Computed Effects of Mutations in a Minibinder against a Panacea Domain Protein

The target is the antitoxin SocA-like Panacea domain-containing protein from Bombiscardovia coagulans.

Target sequence: MIMIVDVAAYILRMCGTMTTMKLEKLVFYSQAQSLVSRSQPLFEADFEAWRSGPVSPELFALHKGQFLIYDGDLTTHGILKGEECTIMDMVCQSLSPLSGNTLSSKVCSEAPWKTTRHNLNPDATCHTIISKTLMKNYYTNHPIMVDSNS

Starting binder, the first baseline: MSAYQRLLKRIEEKLNEKALKYGTGDVLNPPEEAIREVARDVSRETGVPYEEVLRLVRKRLGL

Structure prediction before any mutation:
Amino acid sequence: MIMIVDVAAYILRMCGTMTTMKLEKLVFYSQAQSLVSRSQPLFEADFEAWRSGPVSPELFALHKGQFLIYDGDLTTHGILKGEECTIMDMVCQSLSPLSGNTLSSKVCSEAPWKTTRHNLNPDATCHTIISKTLMKNYYTNHPIMVDSNS
Amino acid sequence: MSAYQRLLKRIEEKLNEKALKYGTGDVLNPPEEAIREVARDVSRETGVPYEEVLRLVRKRLGL
């Protein structure tokens, strides 16, 4: 079974150096896409509805103290399956051209994060978990990838 | 490695150095103060004009 660090490391390998803001959002969207495509998460770790969008405390602990993160900064655990790589490749192809700030604005406009924040002030600290059910339901009806053929 | 690539790498390193001061709590974006400090420090180290370094710092952050 893979861990959130395995997904993050793969994204860094494929996309290169990025802001930690961007990494957290790409990992979030990869998990969301897996829930939509396979009805199963990529990993067990949860995302909390932080003020600038979803952040996983487990992943945050691995990059705390950095604004930029590099391929090779993370120590991996598991071996990725082809199906898992396909999901991450699709998400990254669609979203990695966007900056971390653009991704933050995007995800903060979407129901999984917004509903979890409820009526908190934009600057309020929040540790509430964004439920996998909410992620799956919302992104099933609001696809993460904007298909150029549709 | 080109001089431009070394400059970009130095910007990235300096941004991470500032994370110890400015990246506390649940802060993932560098505040404007940190961005300006990085640009000033890198400009001083490299001789590249402050405004050019500032532009590159913001570009690297997607700002």

All structures and all effects on binding given here are computed by a prediction model; none has been measured in a laboratory.

1. Design 1 combines E13L, N16Q and L61M, two mutations in helix 1 and one in helix 3. It is predicted to be strongly damaging, so the baseline, meaning the best design so far, is unchanged. In the baseline, the side chain of binder Asn16 hydrogen-bonds to the backbone of target Phe67 and Leu68 and rests against Gln66 and Leu68. Glu13 and Leu61 make only slight contacts. The model finds no reliable placement for the new binder. Gln16 keeps the amide but is longer, and that extra length may not suit the site.

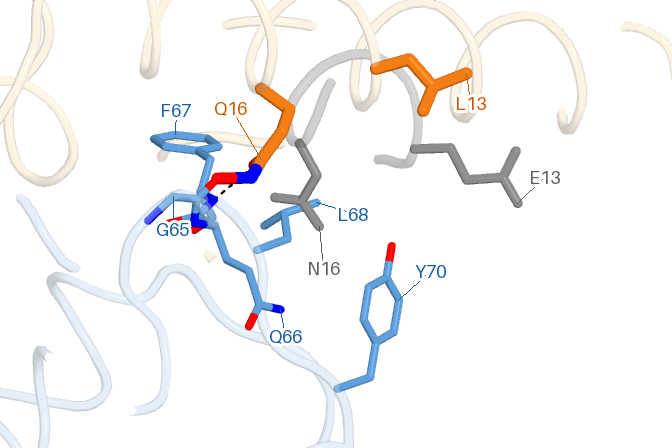
N16Q and E13L near target Gln66, Phe67, Leu68 and Tyr70, with the old side chains in gray, the new ones in orange and the target's residues in blue. The close-ups each come from a single predicted structure, whose polar contacts are dashed; a bond that most other predictions lack is treated as absent in the text.

2. Design 2 carries E12V, N16W and Y22F in helix 1, and P30F in the loop after it. By the model, it is far less likely to bind than the baseline, which stands. There, binder Glu12 hydrogen-bonds to target Tyr70 and lies against Leu68, while Tyr22 and Pro30 both sit on Phe67. No dependable pose emerges for the variant. Val12 cannot form the side-chain hydrogen bond that Glu12 makes, which may contribute, but four simultaneous changes leave the cause unresolved.

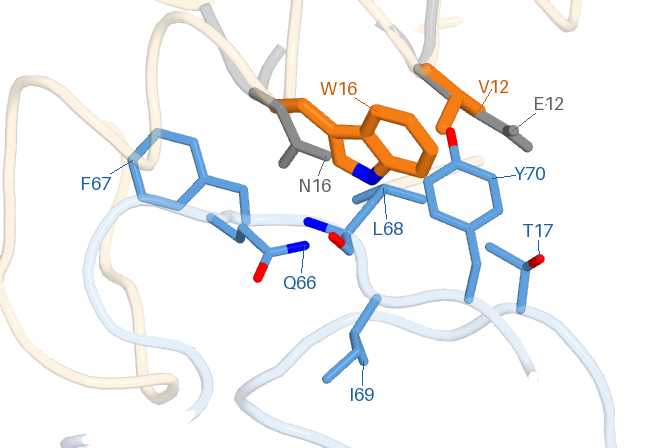
N16W and E12V, laid onto the earlier design's pose, near target Gln66, Phe67, Leu68 and Tyr70.

3. Design 3 tests E12A in helix 1 with G25K and P30E in the loop. It is computed to be highly unfavorable, and none of the three mutations is kept. Glu12 has the same baseline role as before, bonding to target Tyr70 beside Leu68; Gly25 lightly meets Phe60, and Pro30 rests on Phe67. The model cannot place the variant with confidence. Ala12 is too short and nonpolar to replace the contacts of Glu12, a plausible part of the loss, although the loop mutations may matter as much.

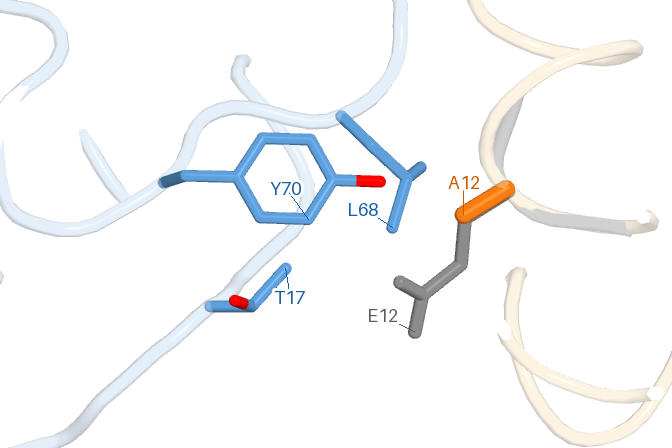
E12A, laid onto the earlier design's pose, near target Thr17, Leu68 and Tyr70.

4. Design 4 brings together K18M, near the end of helix 1, and the loop mutations T24Q and N29Q. It is predicted to be tolerated, with essentially no change in score, and the baseline is retained. Thr24 has no lasting target contact, whereas Gln24 lies against target Lys64, Gly65 and Phe67 and its side chain hydrogen-bonds to the backbone of Gly65 and Gln66. In exchange, position 29 loses its hydrogen bond to Asn101, and binder Asn16 loses its packing on Leu68. These gains and losses may offset each other. Residue 18 touches Phe67 only lightly, before and after.

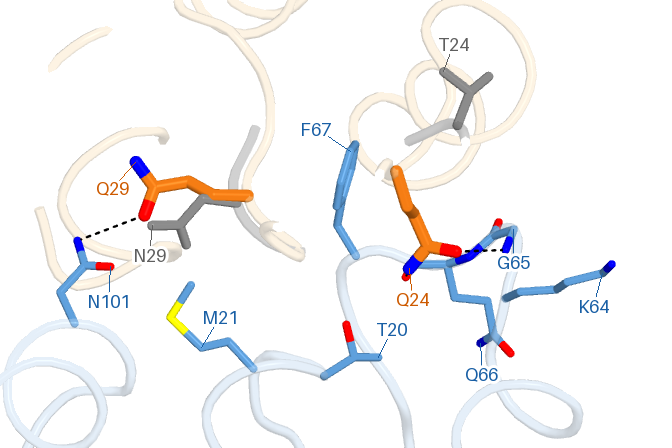
T24Q and N29Q near target Met21, Lys64, Gly65, Gln66, Phe67 and Asn101.

5. Design 5 contains N16I in helix 1, P30F in the loop and R60M in helix 3. It is inferior to the baseline by the score, and by a wide margin, so the baseline remains. The binder now adopts a different pose. Ile16 packs on target Thr19, Phe67 and Leu68 but forms none of the hydrogen bonds of Asn16. Phe30 has no steady contact, and Met60 moves onto Phe67, giving up the bond from Arg60 to the backbone of Thr17. Replacing polar side chains with greasy ones probably costs these hydrogen bonds without adequate compensation.

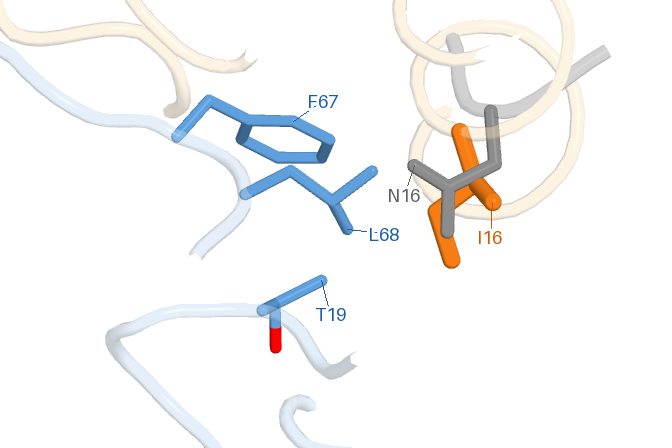
N16I near target Thr19, Phe67 and Leu68, with the old binder laid onto the new pose.

6. Design 6 joins G23S, D26P and N29Y in the loop to L61I in helix 3. The set is predicted to be severely damaging and is not carried forward. In the baseline, Asp26 packs on target Trp50 and forms a salt bridge with Arg51, while Asn29 hydrogen-bonds to Asn101. Gly23 and Leu61 contribute little direct contact. The variant gets no trustworthy pose. Pro26 has no charge with which to pair with Arg51, so the loss of that salt bridge is one likely factor among several.

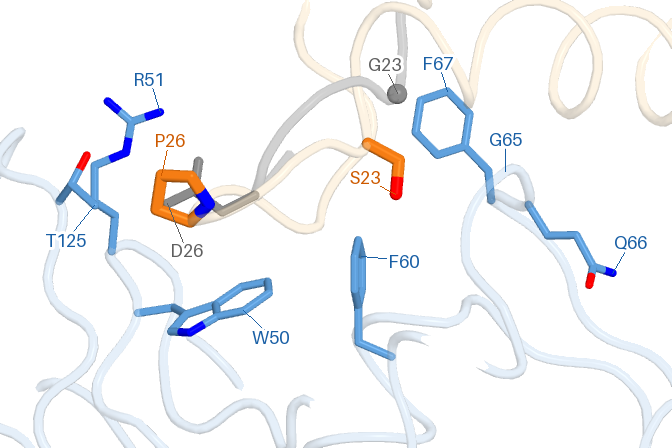
D26P and G23S near target Trp50, Arg51, Phe60, Phe67 and Thr125.

7. Design 7 unites K18M in helix 1 with D26E, V27S and N29Q in the loop. It is superior to the baseline by the score, a clear improvement, and becomes the new baseline with all four mutations. Glu26 still packs on target Trp50 and now hydrogen-bonds to His127, though the salt bridge to Arg51 is absent from this pose. The backbone of Ser27 bonds to Ser52. Gln29 keeps the bond to Asn101 and adds packing on Met21, while binder Leu28 also reaches Glu24. The longer acid at position 26 may help reach His127, but no variant isolates its effect.

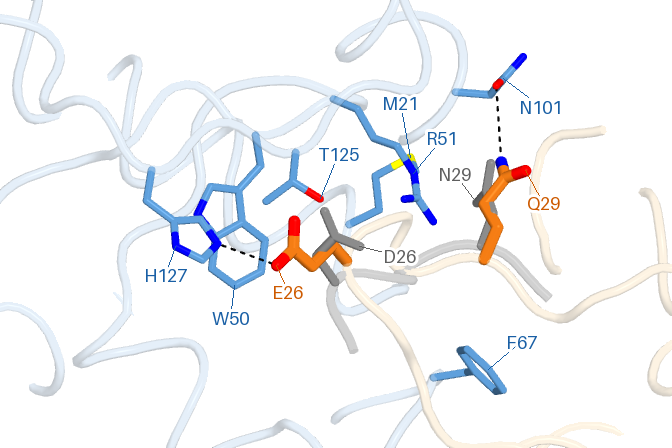
D26E and N29Q near target Met21, Trp50, Arg51, Asn101 and His127.

8. Design 8 applies E12M in helix 1 and G23Y, E26Q and P30F in the loop. It is much less likely to bind, by the model, and the baseline from Design 7 stays. That baseline relies on Glu12 at target Tyr70, Glu26 at Trp50 and His127, and Pro30 on Phe67; Gly23 only brushes Phe67. The mutated binder has no pose the model trusts. Met12 and Gln26 each remove a negative charge, which may weaken polar contacts, but the bulky changes at 23 and 30 prevent a clean assignment.

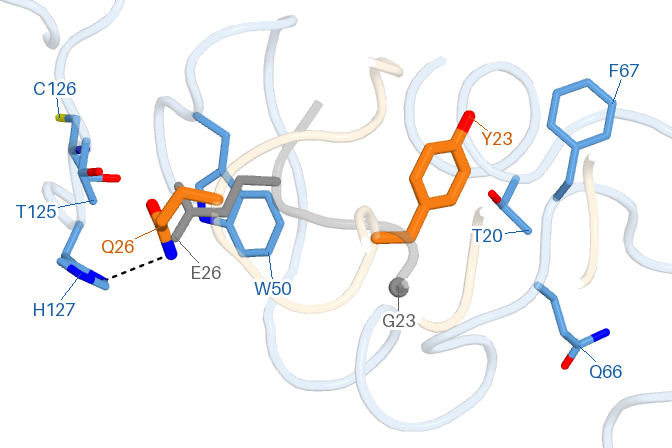
E26Q and G23Y near target Trp50, Phe67, Thr125, Cys126 and His127.

9. Design 9 places E12Y and L15Y in helix 1 and E26Q in the loop. Computed to be strongly unfavorable, it leaves the baseline as it was. Binder Leu15 normally packs on target Leu68, next to the site where Glu12 meets Leu68 and Tyr70. Glu26 covers Trp50 and bonds to His127. With the three mutations present, the model no longer settles on a convincing complex. Two large aromatic rings in neighboring parts of the helix may crowd this surface, although the loss of charge at 12 and 26 could also contribute.

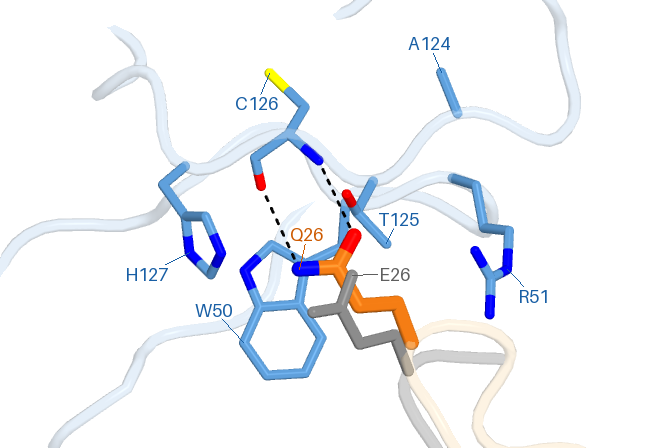
E26Q near target Trp50, Arg51, Thr125, Cys126 and His127.

10. Design 10 includes N16T and A19F in helix 1, L28I in the loop and G62Y near the end of helix 3. It is predicted to be highly damaging, and the baseline is kept. Small Ala19 sits against target Gly65, Gln66 and Phe67. Leu28 packs on Met21, Glu24 and Phe60, while Gly62 makes slight contact with Ser99 and Asn101. The model offers no firm pose for the variant. A phenyl ring at position 19 is probably too large for the space filled by alanine, but the other mutations may share the blame.

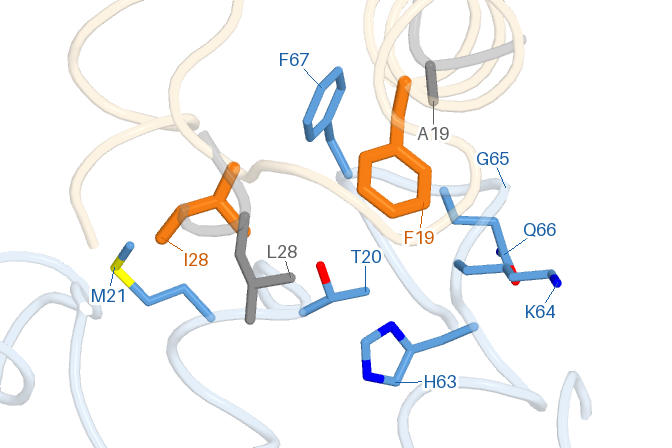
L28I and A19F, laid onto the earlier design's pose, near target Met21, Gly65, Gln66 and Phe67.

11. Design 11 has N16Y in helix 1, E26A in the loop, and R60L and G62T in helix 3. By the score it is greatly inferior, so none of these mutations enters the baseline. The predicted pose is different. Tyr16 packs on target Gly65, Gln66 and Phe67 and bonds to the backbone of Gly65, but loses Leu68. Ala26 has only backbone hydrogen bonding to Ser105 in place of the contacts of Glu26 with Trp50 and His127. Leu60 still packs on Leu68 but lacks the polar end of arginine. The loss of the acidic side chain at 26 may be part of the cause.

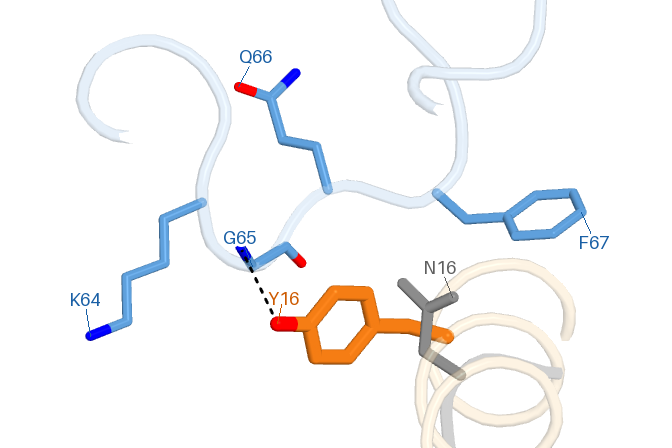
N16Y near target Lys64, Gly65, Gln66 and Phe67, with the old binder laid onto the new pose.

12. Design 12 introduces A19P and L20Y in helix 1 and T24S in the loop. The model rates it far less likely to bind, and the baseline does not move. Ala19 lies on target Gly65, Gln66 and Phe67, and Leu20 touches Gly65 lightly. Thr24 in this baseline packs along Lys64 to Phe67, with a hydrogen bond to the backbone of Lys64. The variant has no credible placement. Proline is a poor fit within a helix, so A19P may disturb the binder itself, not only its contacts.

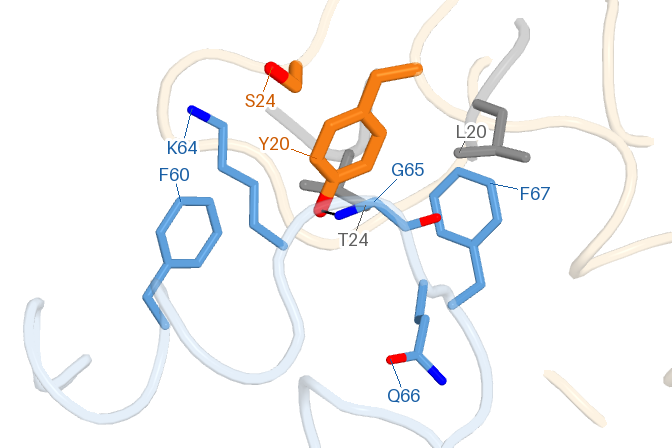
T24S and L20Y near target Phe60, Lys64, Gly65, Gln66 and Phe67.

13. Design 13 makes E13A and L15M in helix 1, L28I in the loop and L63R at the chain's end. It is computed to be markedly unfavorable and leaves the baseline in place. The main contacts at stake are those of Leu15 with target Leu68 and of Leu28 with Met21, Glu24 and Phe60. Glu13 and Leu63 are near Tyr70 and Asn101 but hardly engage them. The model returns no secure pose. Ile28 has nearly the same greasiness as leucine but a different shape, which may suit the pocket less well; the contacts alone do not settle the matter.

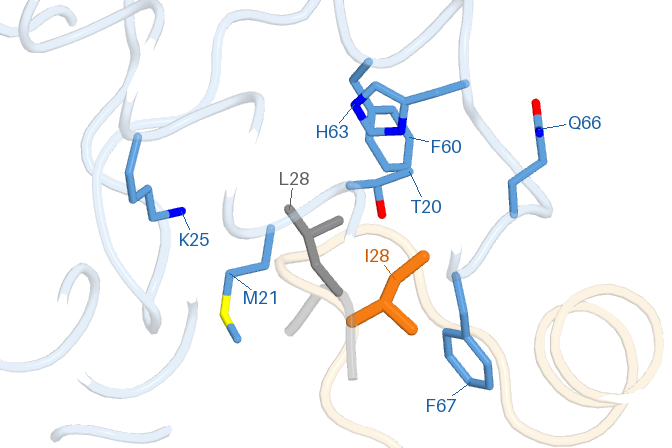
L28I near target Met21, Phe60, His63 and Phe67.

14. Design 14 pairs N16L and L20T in helix 1 with T24I in the loop. These mutations are predicted to be severely damaging together, and the baseline is retained. Asn16 supplies hydrogen bonds to the backbone of target Phe67 and Leu68, and Thr24 supplies one to the backbone of Lys64. Leu20 only grazes Gly65. No confident arrangement is found with the new side chains. Leu16 and Ile24 cannot form side-chain hydrogen bonds, so the loss of polarity at both positions is a reasonable explanation.

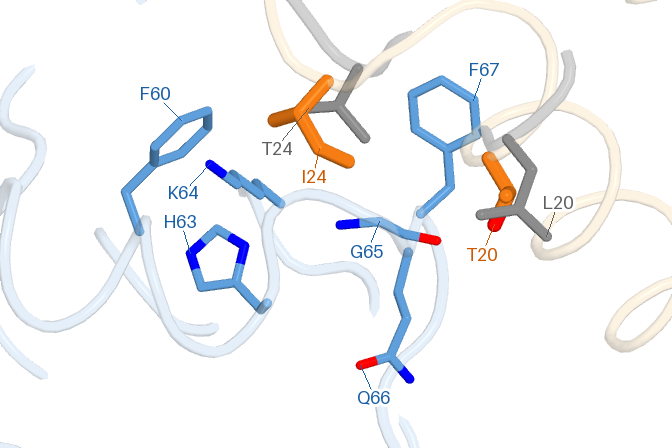
T24I and L20T, laid onto the earlier design's pose, near target His63, Lys64, Gly65, Gln66 and Phe67.

15. Design 15 consists of A19V in helix 1, E26L in the loop and L63K at the chain's end. It is vastly inferior to the baseline by the score, and the baseline persists. In that baseline, Ala19 contacts target Gly65, Gln66 and Phe67, Glu26 packs on Trp50 and bonds to His127, and Leu63 is only lightly in touch with Asn101. The model gives the variant no reliable pose. Leu26 lacks the charge of glutamate, which may matter beside polar target residues, but the added bulk at 19 cannot be excluded.

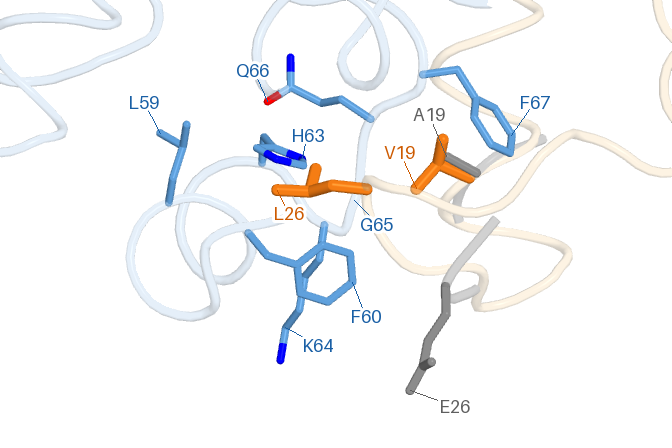
E26L and A19V, laid onto the earlier design's pose, near target Phe60, Lys64, Gly65, Gln66 and Phe67.

16. Design 16 adds E13R in helix 1 and T24Q and P31N in the loop region. It is predicted to be advantageous, clearly so, and all three mutations pass into the new baseline. Gln24 hydrogen-bonds to target Thr20 and His63 and to the backbone of His63, Gly65 and Gln66, and it packs on Phe60, Lys64, Gln66 and Phe67. Arg13 and Asn31 have no steady target contact. Glu26 also gains packing on Thr125, while Ser27 loses its backbone bond to Ser52. The longer, polar Gln24 probably accounts for much of the new contact, but its share of the improvement is not isolated.

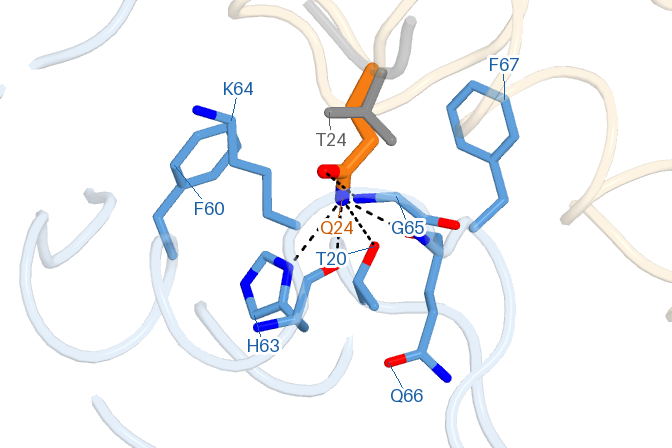
T24Q near target Thr20, Phe60, His63, Lys64, Gly65, Gln66 and Phe67.

17. Design 17 bears L15M and A19M in helix 1 and G23A and E26L in the loop. It is less likely to bind than the baseline, by the model, a plain loss though not an extreme one, and it is set aside. The pose shifts. Met15 loses target Leu68, Met19 keeps only Phe67, and Ala23 gains Phe60. Leu26 packs on Trp50, Thr125, Cys126 and His127, but the salt bridge that Glu26 makes with Arg51 and its bond to His127 disappear. Greasy contact seems not to repay the lost charge pairing, though the helix mutations may contribute.

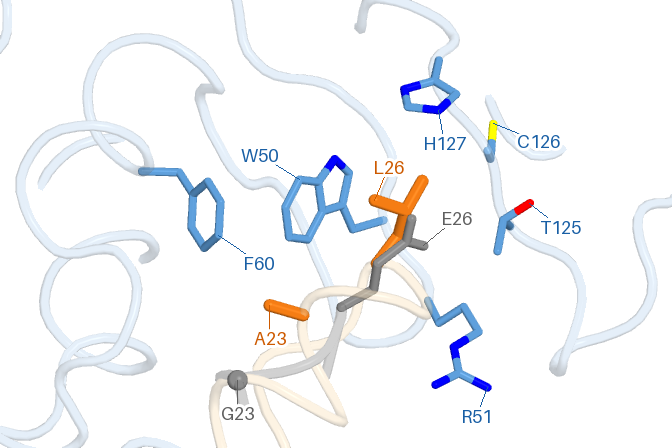
E26L and G23A near target Trp50, Arg51, Phe60, Thr125, Cys126 and His127.

18. Design 18 assembles K9E in helix 1, G25L and S27V in the loop and R60M in helix 3. It is computed to be heavily unfavorable, so the baseline from Design 16 is unchanged. Arg60 packs on target Leu68, while Met60 only skims it. Lys9 and Gly25 lose their slight contacts with Tyr70 and Phe60. Although Gln24 is not mutated, it loses its bonds to Thr20 and the backbone of His63 and its packing on Phe60. Bulk at the former glycine may disturb the loop that holds Gln24, but this is only an inference.

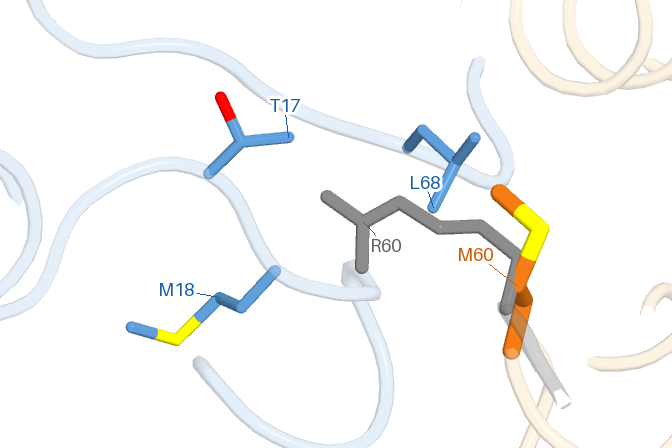
R60M near target Thr17, Met18 and Leu68.

The best design overall is Design 16, predicted to be far superior to the starting binder. It carries E13R, K18M, T24Q, D26E, V27S, N29Q and P31N.

Final binder: MSAYQRLLKRIERKLNEMALKYGQGESLQPNEEAIREVARDVSRETGVPYEEVLRLVRKRLGL

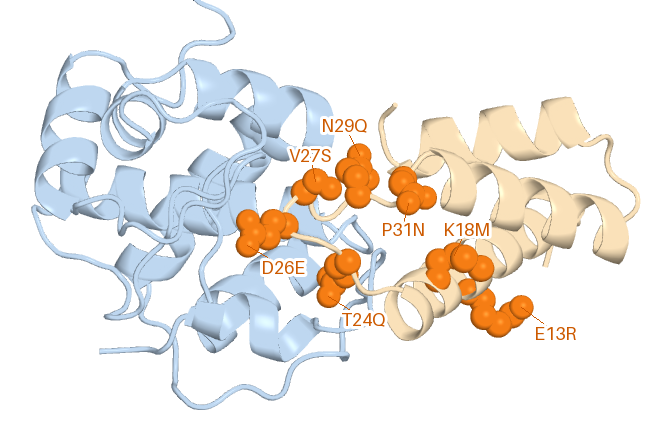
The whole final complex, with the target in pale blue, the binder in pale orange and the side chains that differ from the start shown as orange spheres.

What this target wants from a binder

The predictions favor a helix that runs along target residues Gly65 to Tyr70, followed by a polar loop that reaches Trp50, Arg51 and His127. On the helix, position 12 favors glutamate, which meets Tyr70, and position 16 favors asparagine, which bonds to the backbone of Phe67 and Leu68. Every replacement tried at either position falls in a strongly unfavorable design, always alongside other mutations. Position 15 favors leucine, and position 19 a small alanine; larger residues or proline at 19 appear only in losing designs.

In the loop, glutamine at 24 offers the richest contacts, although it is neutral in one combination and part of a gain in another. Position 26 favors an acid, with glutamate in the best design; proline, glutamine, alanine and leucine all accompany losses. Leucine at 28 fills a greasy site formed by Met21, Val55 and Phe60, and glutamine at 29 reaches Met21 and Asn101. Proline at 30 and arginine at 60 are also best kept, by the model.

The predictions advise against bulk at glycines 23 and 25, greasy substitutes for the polar residues at 16, 24 and 26, and phenylalanine or glutamate at 30. Because mutations were always tested in groups, these are preferences supported by repeated patterns, not isolated effects.